Biochemist: The target is a DUF427 domain-containing protein from Streptomyces.

Target sequence: MESRNRPHRTEAATTRSGTGTEPRWMPRPDGGRPDGRACAHTRTPFPEPAPLSEVCLPCAARGRHQIGLRHCLTCGHVGCSDSSPGAHASAHFEDSGHPVVRSLAPGEEWAWCYADQVYLDPSPGGRPAPAASLEPESVWDYPRPPALREDGRVVRVECAGHVVAETRQAVQVLETSHPPVFYVPPSDVATDLLRPAATAPTWCEWKGEATYWDVLVEDDRRSSAAWSYPAPAPGYERIAGFLAFYPGRMDCCTVGDQVVGAQRGDFYGGWITAEVRGPFKGAPGTGMW

Starting minibinder sequence: MDEWEKLFEIFNLTEREQEYFKEQFSSVEDLIEELSEDDDYDVLLTSESGDEYAWEDGEFIQL

Here is the predicted structure of the unmutated complex.
Amino acid sequence: MESRNRPHRTEAATTRSGTGTEPRWMPRPDGGRPDGRACAHTRTPFPEPAPLSEVCLPCAARGRHQIGLRHCLTCGHVGCSDSSPGAHASAHFEDSGHPVVRSLAPGEEWAWCYADQVYLDPSPGGRPAPAASLEPESVWDYPRPPALREDGRVVRVECAGHVVAETRQAVQVLETSHPPVFYVPPSDVATDLLRPAATAPTWCEWKGEATYWDVLVEDDRRSSAAWSYPAPAPGYERIAGFLAFYPGRMDCCTVGDQVVGAQRGDFYGGWITAEVRGPFKGAPGTGMW
Amino acid sequence: MDEWEKLFEIFNLTEREQEYFKEQFSSVEDLIEELSEDDDYDVLLTSESGDEYAWEDGEFIQL
Repeated sequence: MESRNRPHRTEAATTRSGTGTEPRWMPRPDGGRPDGRACAHTRTPFPEPAPLSEVCLPCAARGRHQIGLRHCLTCGHVGCSDSSPGAHASAHFEDSGHPVVRSLAPGEEWAWCYADQVYLDPSPGGRPAPAASLEPESVWDYPRPPALREDGRVVRVECAGHVVAETRQAVQVLETSHPPVFYVPPSDVATDLLRPAATAPTWCEWKGEATYWDVLVEDDRRSSAAWSYPAPAPGYERIAGFLAFYPGRMDCCTVGDQVVGAQRGDFYGGWITAEVRGPFKGAPGTGMW
Repeated sequence: MDEWEKLFEIFNLTEREQEYFKEQFSSVEDLIEELSEDDDYDVLLTSESGDEYAWEDGEFIQL
């Protein structure tokens, strides 16, 4: 039997993983200040989700004029600048710890780091993100209790020739042994295609009570094809009311350019892509016989 | 061959993954039992290629 004698990636290859990538954001040389400043937050890419609103919601609710909208690069919150009486972008930083906002003002491309108090500009040339050379991640490195991870890629769910969901604001739930489950904001779901399922609510030890939905497109009904946690347990509020779909009960689910494979089993709804490695936990399907 | 070697070979695990399983579980049987504790049905393991395996009588059986 031929022995596989392949070396691991060398230390040089590992150390070069960060050197071929320009950050999307660079500190201004002096930070816009005489004493100059650095920003370590630019070493890791921000998620940069779409803005959650077109306005600063507290200001709009009070009928106040908003000066200088800021877009949180971590979570998509939109708040008014410190030039406004509300200072809601700064308040968001104080409440969340999310350090960086960008300007939404027309013609402005800068960002600001509240933590380091420095201006950031886009990297010269607007380099595309380099292709990831990372190994697929093991689902066995995922935690228990499950973690949440925001995902800014285009997530799309199709059934019977219709788009049931499409978002750039999905949240992954990561749990050991399982492929990720993708949760879609209800504002990005064609909710007129959803019907309450006959399936009784179920209980997740970590997330709380799940309720189920059929997907109905014209006469094509996919029973119990989605679920949600309308009032999730503490720690999972971020996915409250979000919809998760069983890939095996839809016609096509995609994440970016990748077509999703279904986790095995009638109860599990994990999304298998090339970025994850198993072995994946599963169960026999009830329709096999 | 020992149970760990069966798991590692069937699922083509990296050295880091092999170390993880040996550190977290006393045996393959313990791994399978832990995966099964909250479920009313038998547990399968599925590879990245879609091959499915059940654990029966101390062996991985391809389905």

All structures and binding outcomes here are computed predictions, not measurements.

What does Ser47Val do in the binder's first strand?

Structural biologist: It underperforms in silico, so the starting design remains the current lead. Neither version can be placed reliably on the target, which leaves no contacts to explain the difference.

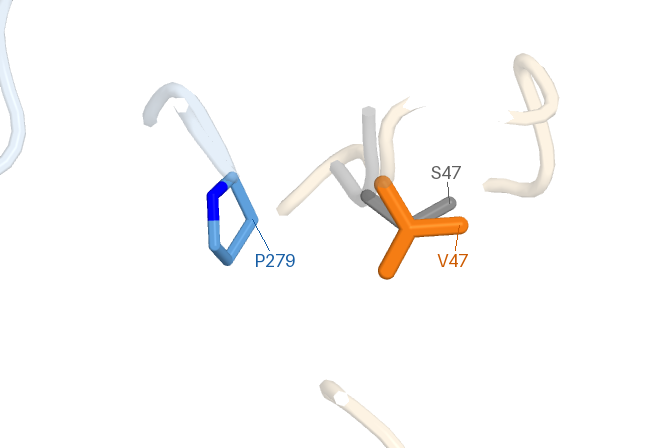
Ser47Val is shown with target Pro279, with the old side chain in gray, the new one in orange and target residues in blue. Here and below, any dashes link polar atoms that lie close in one sampled model; the text goes by what most predictions agree on, which may be fewer bonds.

Biochemist: What about Phe21Tyr, in the binder's second helix?

Structural biologist: That substitution is predicted to weaken binding. Tyrosine adds a polar hydroxyl to the ring, but without a dependable model of either complex, its surroundings are unknown.

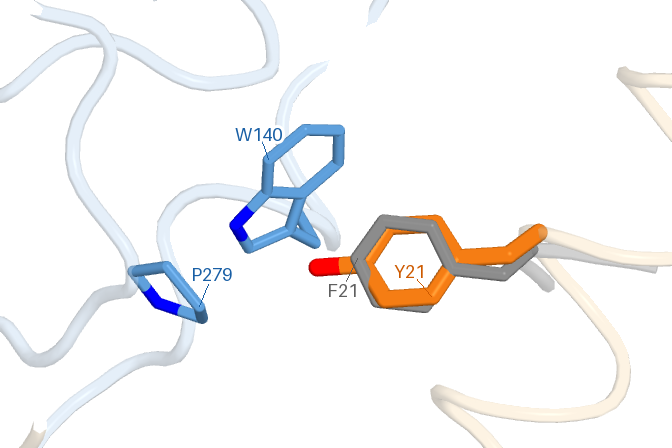
Phe21Tyr is shown with target Trp140 and Pro279.

Biochemist: And Phe21Ile at the same position?

Structural biologist: It also underperforms the current lead in silico, and its placement stays uncertain. Isoleucine is hydrophobic but branched and has no ring. Together, the two mutants suggest that this position prefers an unmodified phenyl ring.

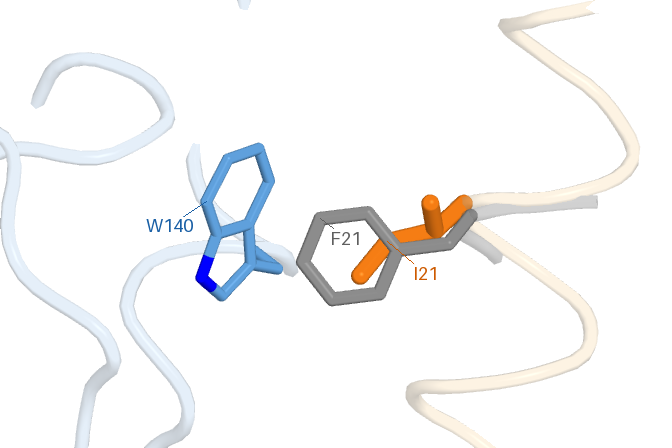
Phe21Ile is shown with target Trp140.

Biochemist: How does Leu35Tyr fare, in the binder's third helix?

Structural biologist: The prediction is a less stable complex. An aliphatic side chain becomes a larger aromatic one, but no trustworthy binding arrangement emerges to show why that hurts.

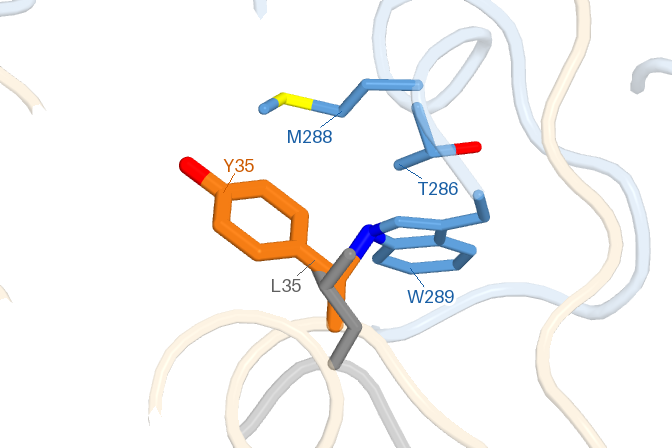
Leu35Tyr is shown with target Thr286, Met288 and Trp289.

Biochemist: What happens with Leu35His?

Structural biologist: Binding is again predicted to weaken, so leucine stays. Histidine offers a smaller, more polar ring than tyrosine, yet the binder's position is still too uncertain for its contacts to be interpreted.

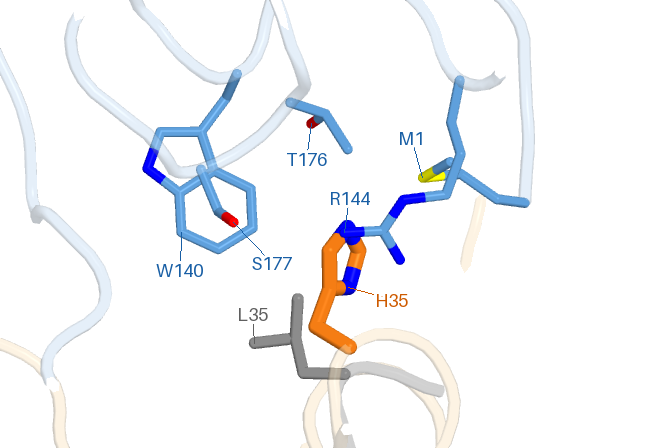
Leu35His is shown with target residues including Trp140, Arg144, Thr176 and Ser177.

Biochemist: What does Thr46Ser do in the binder's first strand?

Structural biologist: This mutant outperforms the starting design in silico by a wide margin and becomes the current lead. The binder now has a well-defined position, with the backbone of its Ser46 hydrogen-bonded to the backbone of target Phe280, itself in a strand. Serine keeps threonine's hydroxyl and drops its methyl group. Since the bond involves only main-chain atoms, a plausible inference is that the smaller side chain makes room for the two strands to pair.

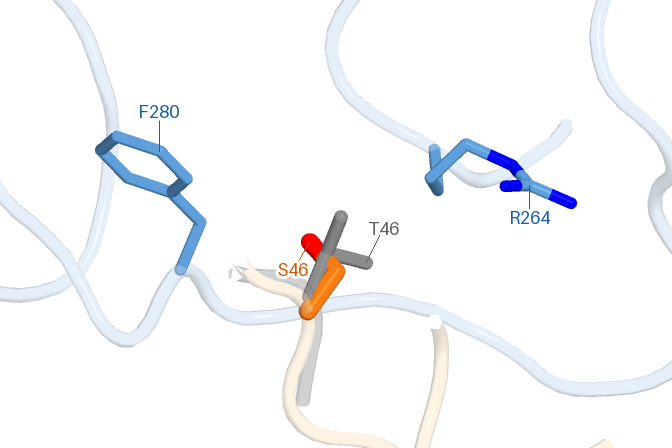
Thr46Ser is shown with target Arg264 and Phe280.

Biochemist: And Leu7Phe, in the binder's first helix?

Structural biologist: It is predicted to strengthen binding and joins Ser46 in the current lead. Leucine makes no consistent contact with the target, whereas phenylalanine rests against target Pro279. Aromatic faces often pair well with proline rings, which may account for the gain. Elsewhere, binder Tyr41 gains a hydrogen bond to target Tyr268, while the backbone of binder Gly50 loses one to target Arg264.

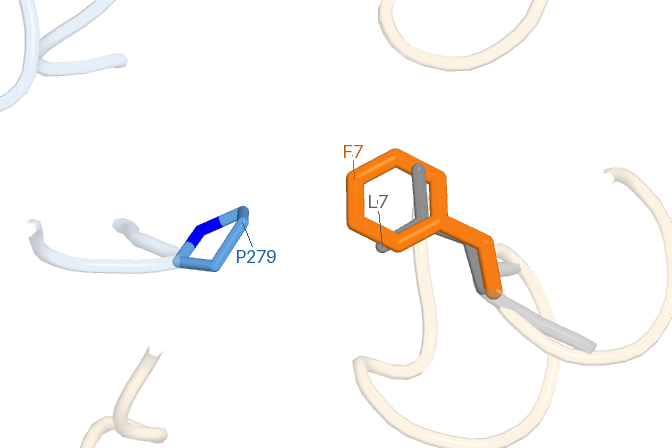
Leu7Phe is shown with target Pro279.

Biochemist: Back in the binder's third helix, how does Leu35Phe compare?

Structural biologist: It is predicted to destabilize the complex severely and is dropped. Binder Leu35 lies against target Trp140 and forms a backbone hydrogen bond to target Lys281. Phenylalanine keeps both and adds packing against target Arg144 and Lys281, but the binder shifts. Its Gly50 regains the bond to target Arg264, its Tyr41 loses the bond to target Tyr268, and its Tyr41 and Leu44 both come away from target Ala283. All three ring-bearing replacements at position 35 fare poorly, so leucine's shape probably fits this spot better.

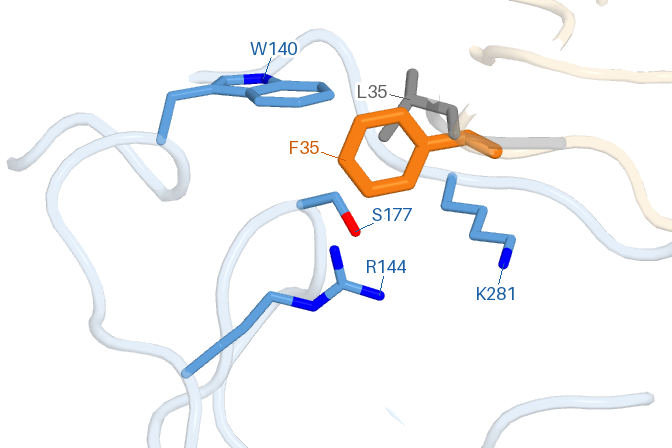
Leu35Phe is shown with target Trp140, Arg144, Ser177 and Lys281.

Biochemist: What about Leu31Gln, in the same helix?

Structural biologist: It underperforms heavily in silico. Binder Leu31 sits against target Trp140, while glutamine only grazes it. The binder moves and its Phe25 reaches that tryptophan, apparently without making up the loss. A polar amide is probably a poor substitute for leucine's hydrocarbon surface against the broad indole ring.

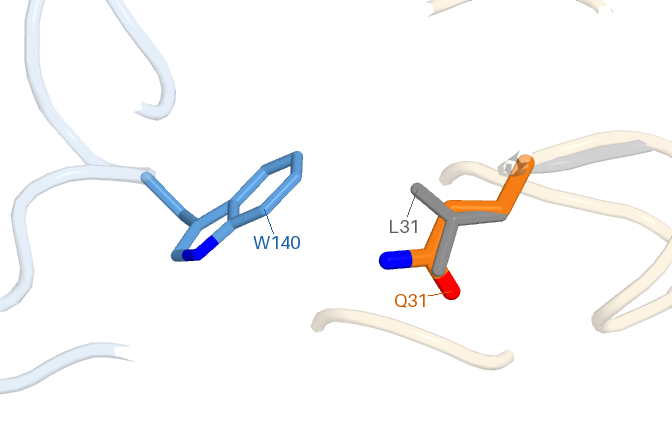
Leu31Gln is shown with target Trp140.

Biochemist: What is the result for Glu52Lys, in the binder's second strand?

Structural biologist: Predicted binding is far weaker, so the current lead stands. Binder Glu52 lies alongside target Arg264 and forms a salt bridge with it. With lysine, the binder no longer has any reliable placement. Reversing the charge likely turns attraction to that arginine into repulsion.

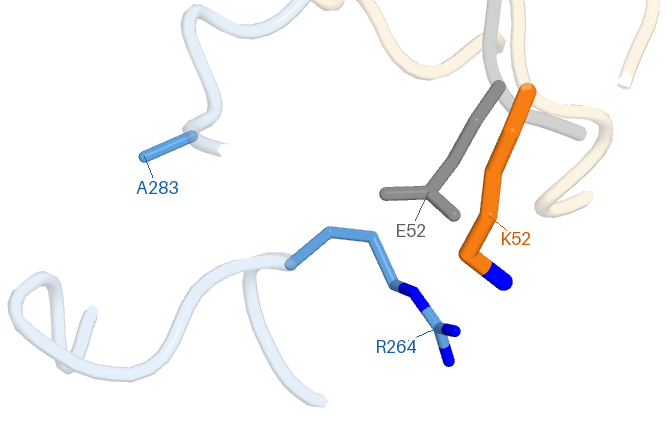
Glu52Lys is shown with target Arg264 and Ala283.

Biochemist: And Leu13Met, in the loop between the binder's first two helices?

Structural biologist: The mutant underperforms in silico. Leucine only brushes target Arg277, Gly278 and Pro279, whereas methionine settles against Pro279. The closer contact does not explain the result, though holding a more flexible side chain in place may carry a cost.

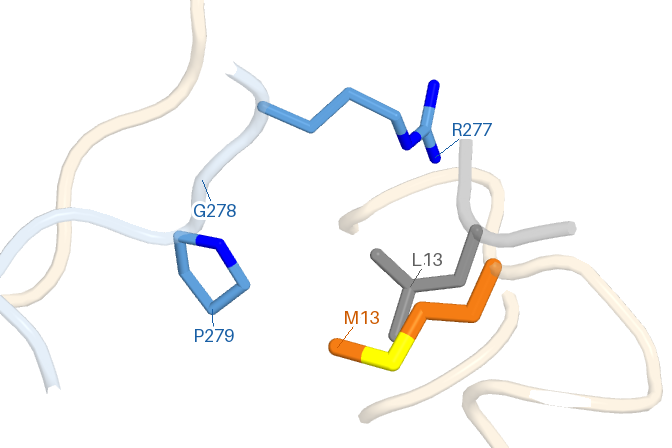
Leu13Met is shown with target Arg277, Gly278 and Pro279.

Biochemist: How about Leu44Ser + Glu52Gln, in the binder's first and second strands?

Structural biologist: The pair is predicted to stabilize the complex, and both substitutions enter the current lead. Binder Leu44 shares a main-chain hydrogen bond with target Gly282 and contacts target Gly282, Ala283 and Pro284. Serine keeps that bond and the Ala283 packing, and adds a hydrogen bond to the Ala283 backbone, the sort of contact a small hydroxyl side chain suits. Binder Gln52 still lies against target Arg264 but, being neutral, gives up the salt bridge.

Elsewhere, binder Phe25 gains packing with target Trp140, and binder Leu35 with target Lys281. Binder Tyr41 trades its contacts with target Tyr268 and Ala283 for one with Phe267. Because the substitutions arrive together, neither can take the credit alone.

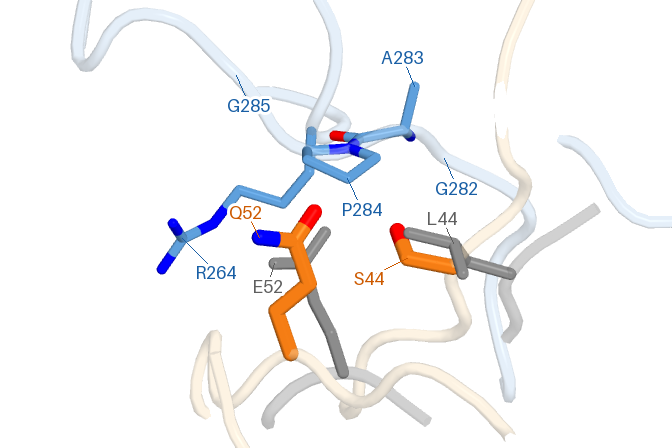
Leu44Ser + Glu52Gln is shown with target residues including Arg264, Gly282, Ala283 and Pro284.

Biochemist: What does Gln52Met do in that background?

Structural biologist: It is expected to weaken binding, so glutamine stays. Both side chains rest against target Arg264, but methionine lacks the polar amide, which may suit an arginine neighbour better. Other contacts also change: binder Ser44 moves a hydrogen bond from the backbone of target Ala283 to that of Gly282 and stops packing against Ala283. Binder Ser46 now touches target Arg264, and binder Phe25 leaves target Trp140.

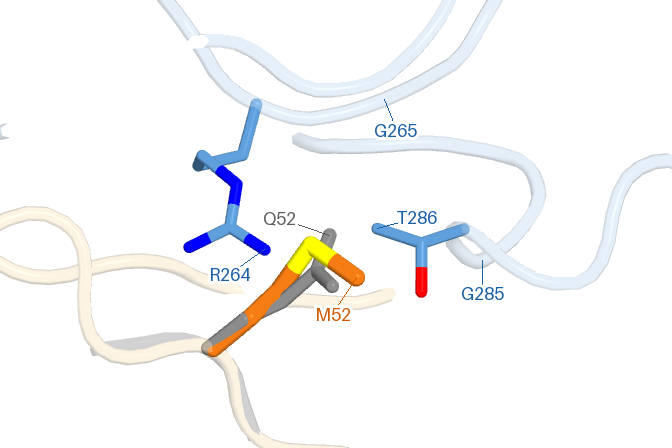
Gln52Met is shown with target Arg264, Gly265, Gly285 and Thr286.

Biochemist: What about Glu34Phe, in the binder's third helix?

Structural biologist: It comes out about level with the current lead in silico and is not carried forward. Glutamate has no persistent contact with the target, while phenylalanine lies against target Trp140 and Arg144. The contacts do not reveal why this extra packing brings no clear benefit.

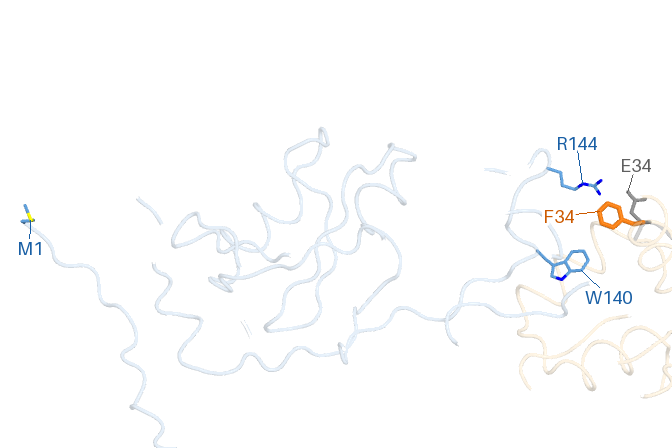
Glu34Phe is shown with target Met1, Trp140 and Arg144.

Biochemist: And Glu48Tyr, in the loop after the binder's first strand?

Structural biologist: This substitution is predicted to destabilize the complex, so glutamate stays. Binder Glu48 fits against target Arg277 and Phe280 and hydrogen-bonds to the backbone of target Gly278. Tyrosine instead contacts target Ile272, Thr273 and Ala274, and binder Phe25 loses touch with target Trp140. The new packing probably fails to repay the lost hydrogen bond and the original fit.

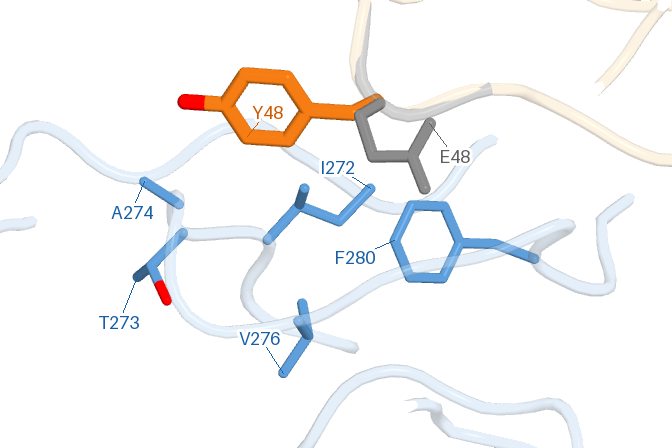
Glu48Tyr is shown with target Ile272, Thr273, Ala274, Val276 and Phe280.

Biochemist: Which design ranks highest overall?

Structural biologist: The one carrying Leu7Phe + Leu44Ser + Thr46Ser + Glu52Gln. It far outperforms the starting design in silico, and its interface is modelled with confidence.

Its sequence: MDEWEKFFEIFNLTEREQEYFKEQFSSVEDLIEELSEDDDYDVSLSSESGDQYAWEDGEFIQL

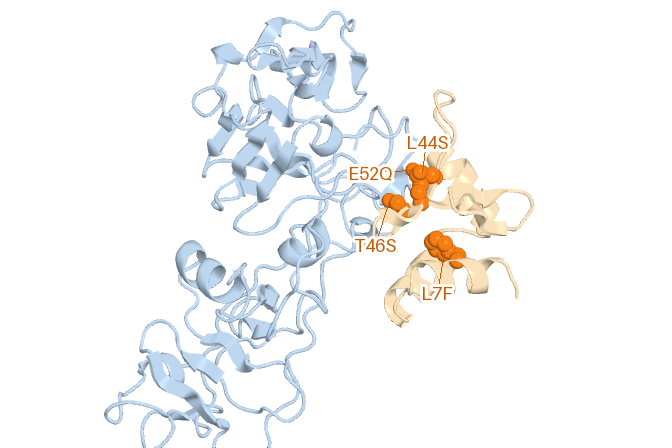
The whole final complex is shown with the target in pale blue, the binder in pale orange and the side chains that differ from the start as orange spheres.

Biochemist: So what does this target want from a binder?

Structural biologist: The predictions favor a binder strand that pairs, backbone to backbone, with target Phe280 and Gly282 through binder positions 46 and 44. Serine is strongly preferred over threonine at 46, while serine at 44 is supported only as part of a double substitution.

They also favor hydrophobic cover for two target residues. Pro279 is met by binder Phe7, Phe11, Phe21 and Leu45, and Trp140 by binder Tyr20, Phe21, Phe25, Leu31 and Leu35. Among the side chains compared, phenylalanine does best at binder positions 7 and 21, and leucine at 31 and 35.

Polar contacts complete the modelled interface. Binder Glu48 bonds to the backbone of target Gly278, and target Arg264 accepts glutamate or glutamine at binder position 52. Binder Arg16 and Glu17 form salt bridges with target Asp141 and Arg277 respectively, though no mutant tests them.

On the binder, the predictions argue most strongly against lysine at 52, glutamine at 31 and phenylalanine at 35. They also disfavor tyrosine or histidine at 35, tyrosine or isoleucine at 21, methionine at 13 or 52, and tyrosine at 48. Added contact alone does not reliably improve predicted binding, and the favored side chains appear to be those that fit without disturbing the rest of the interface.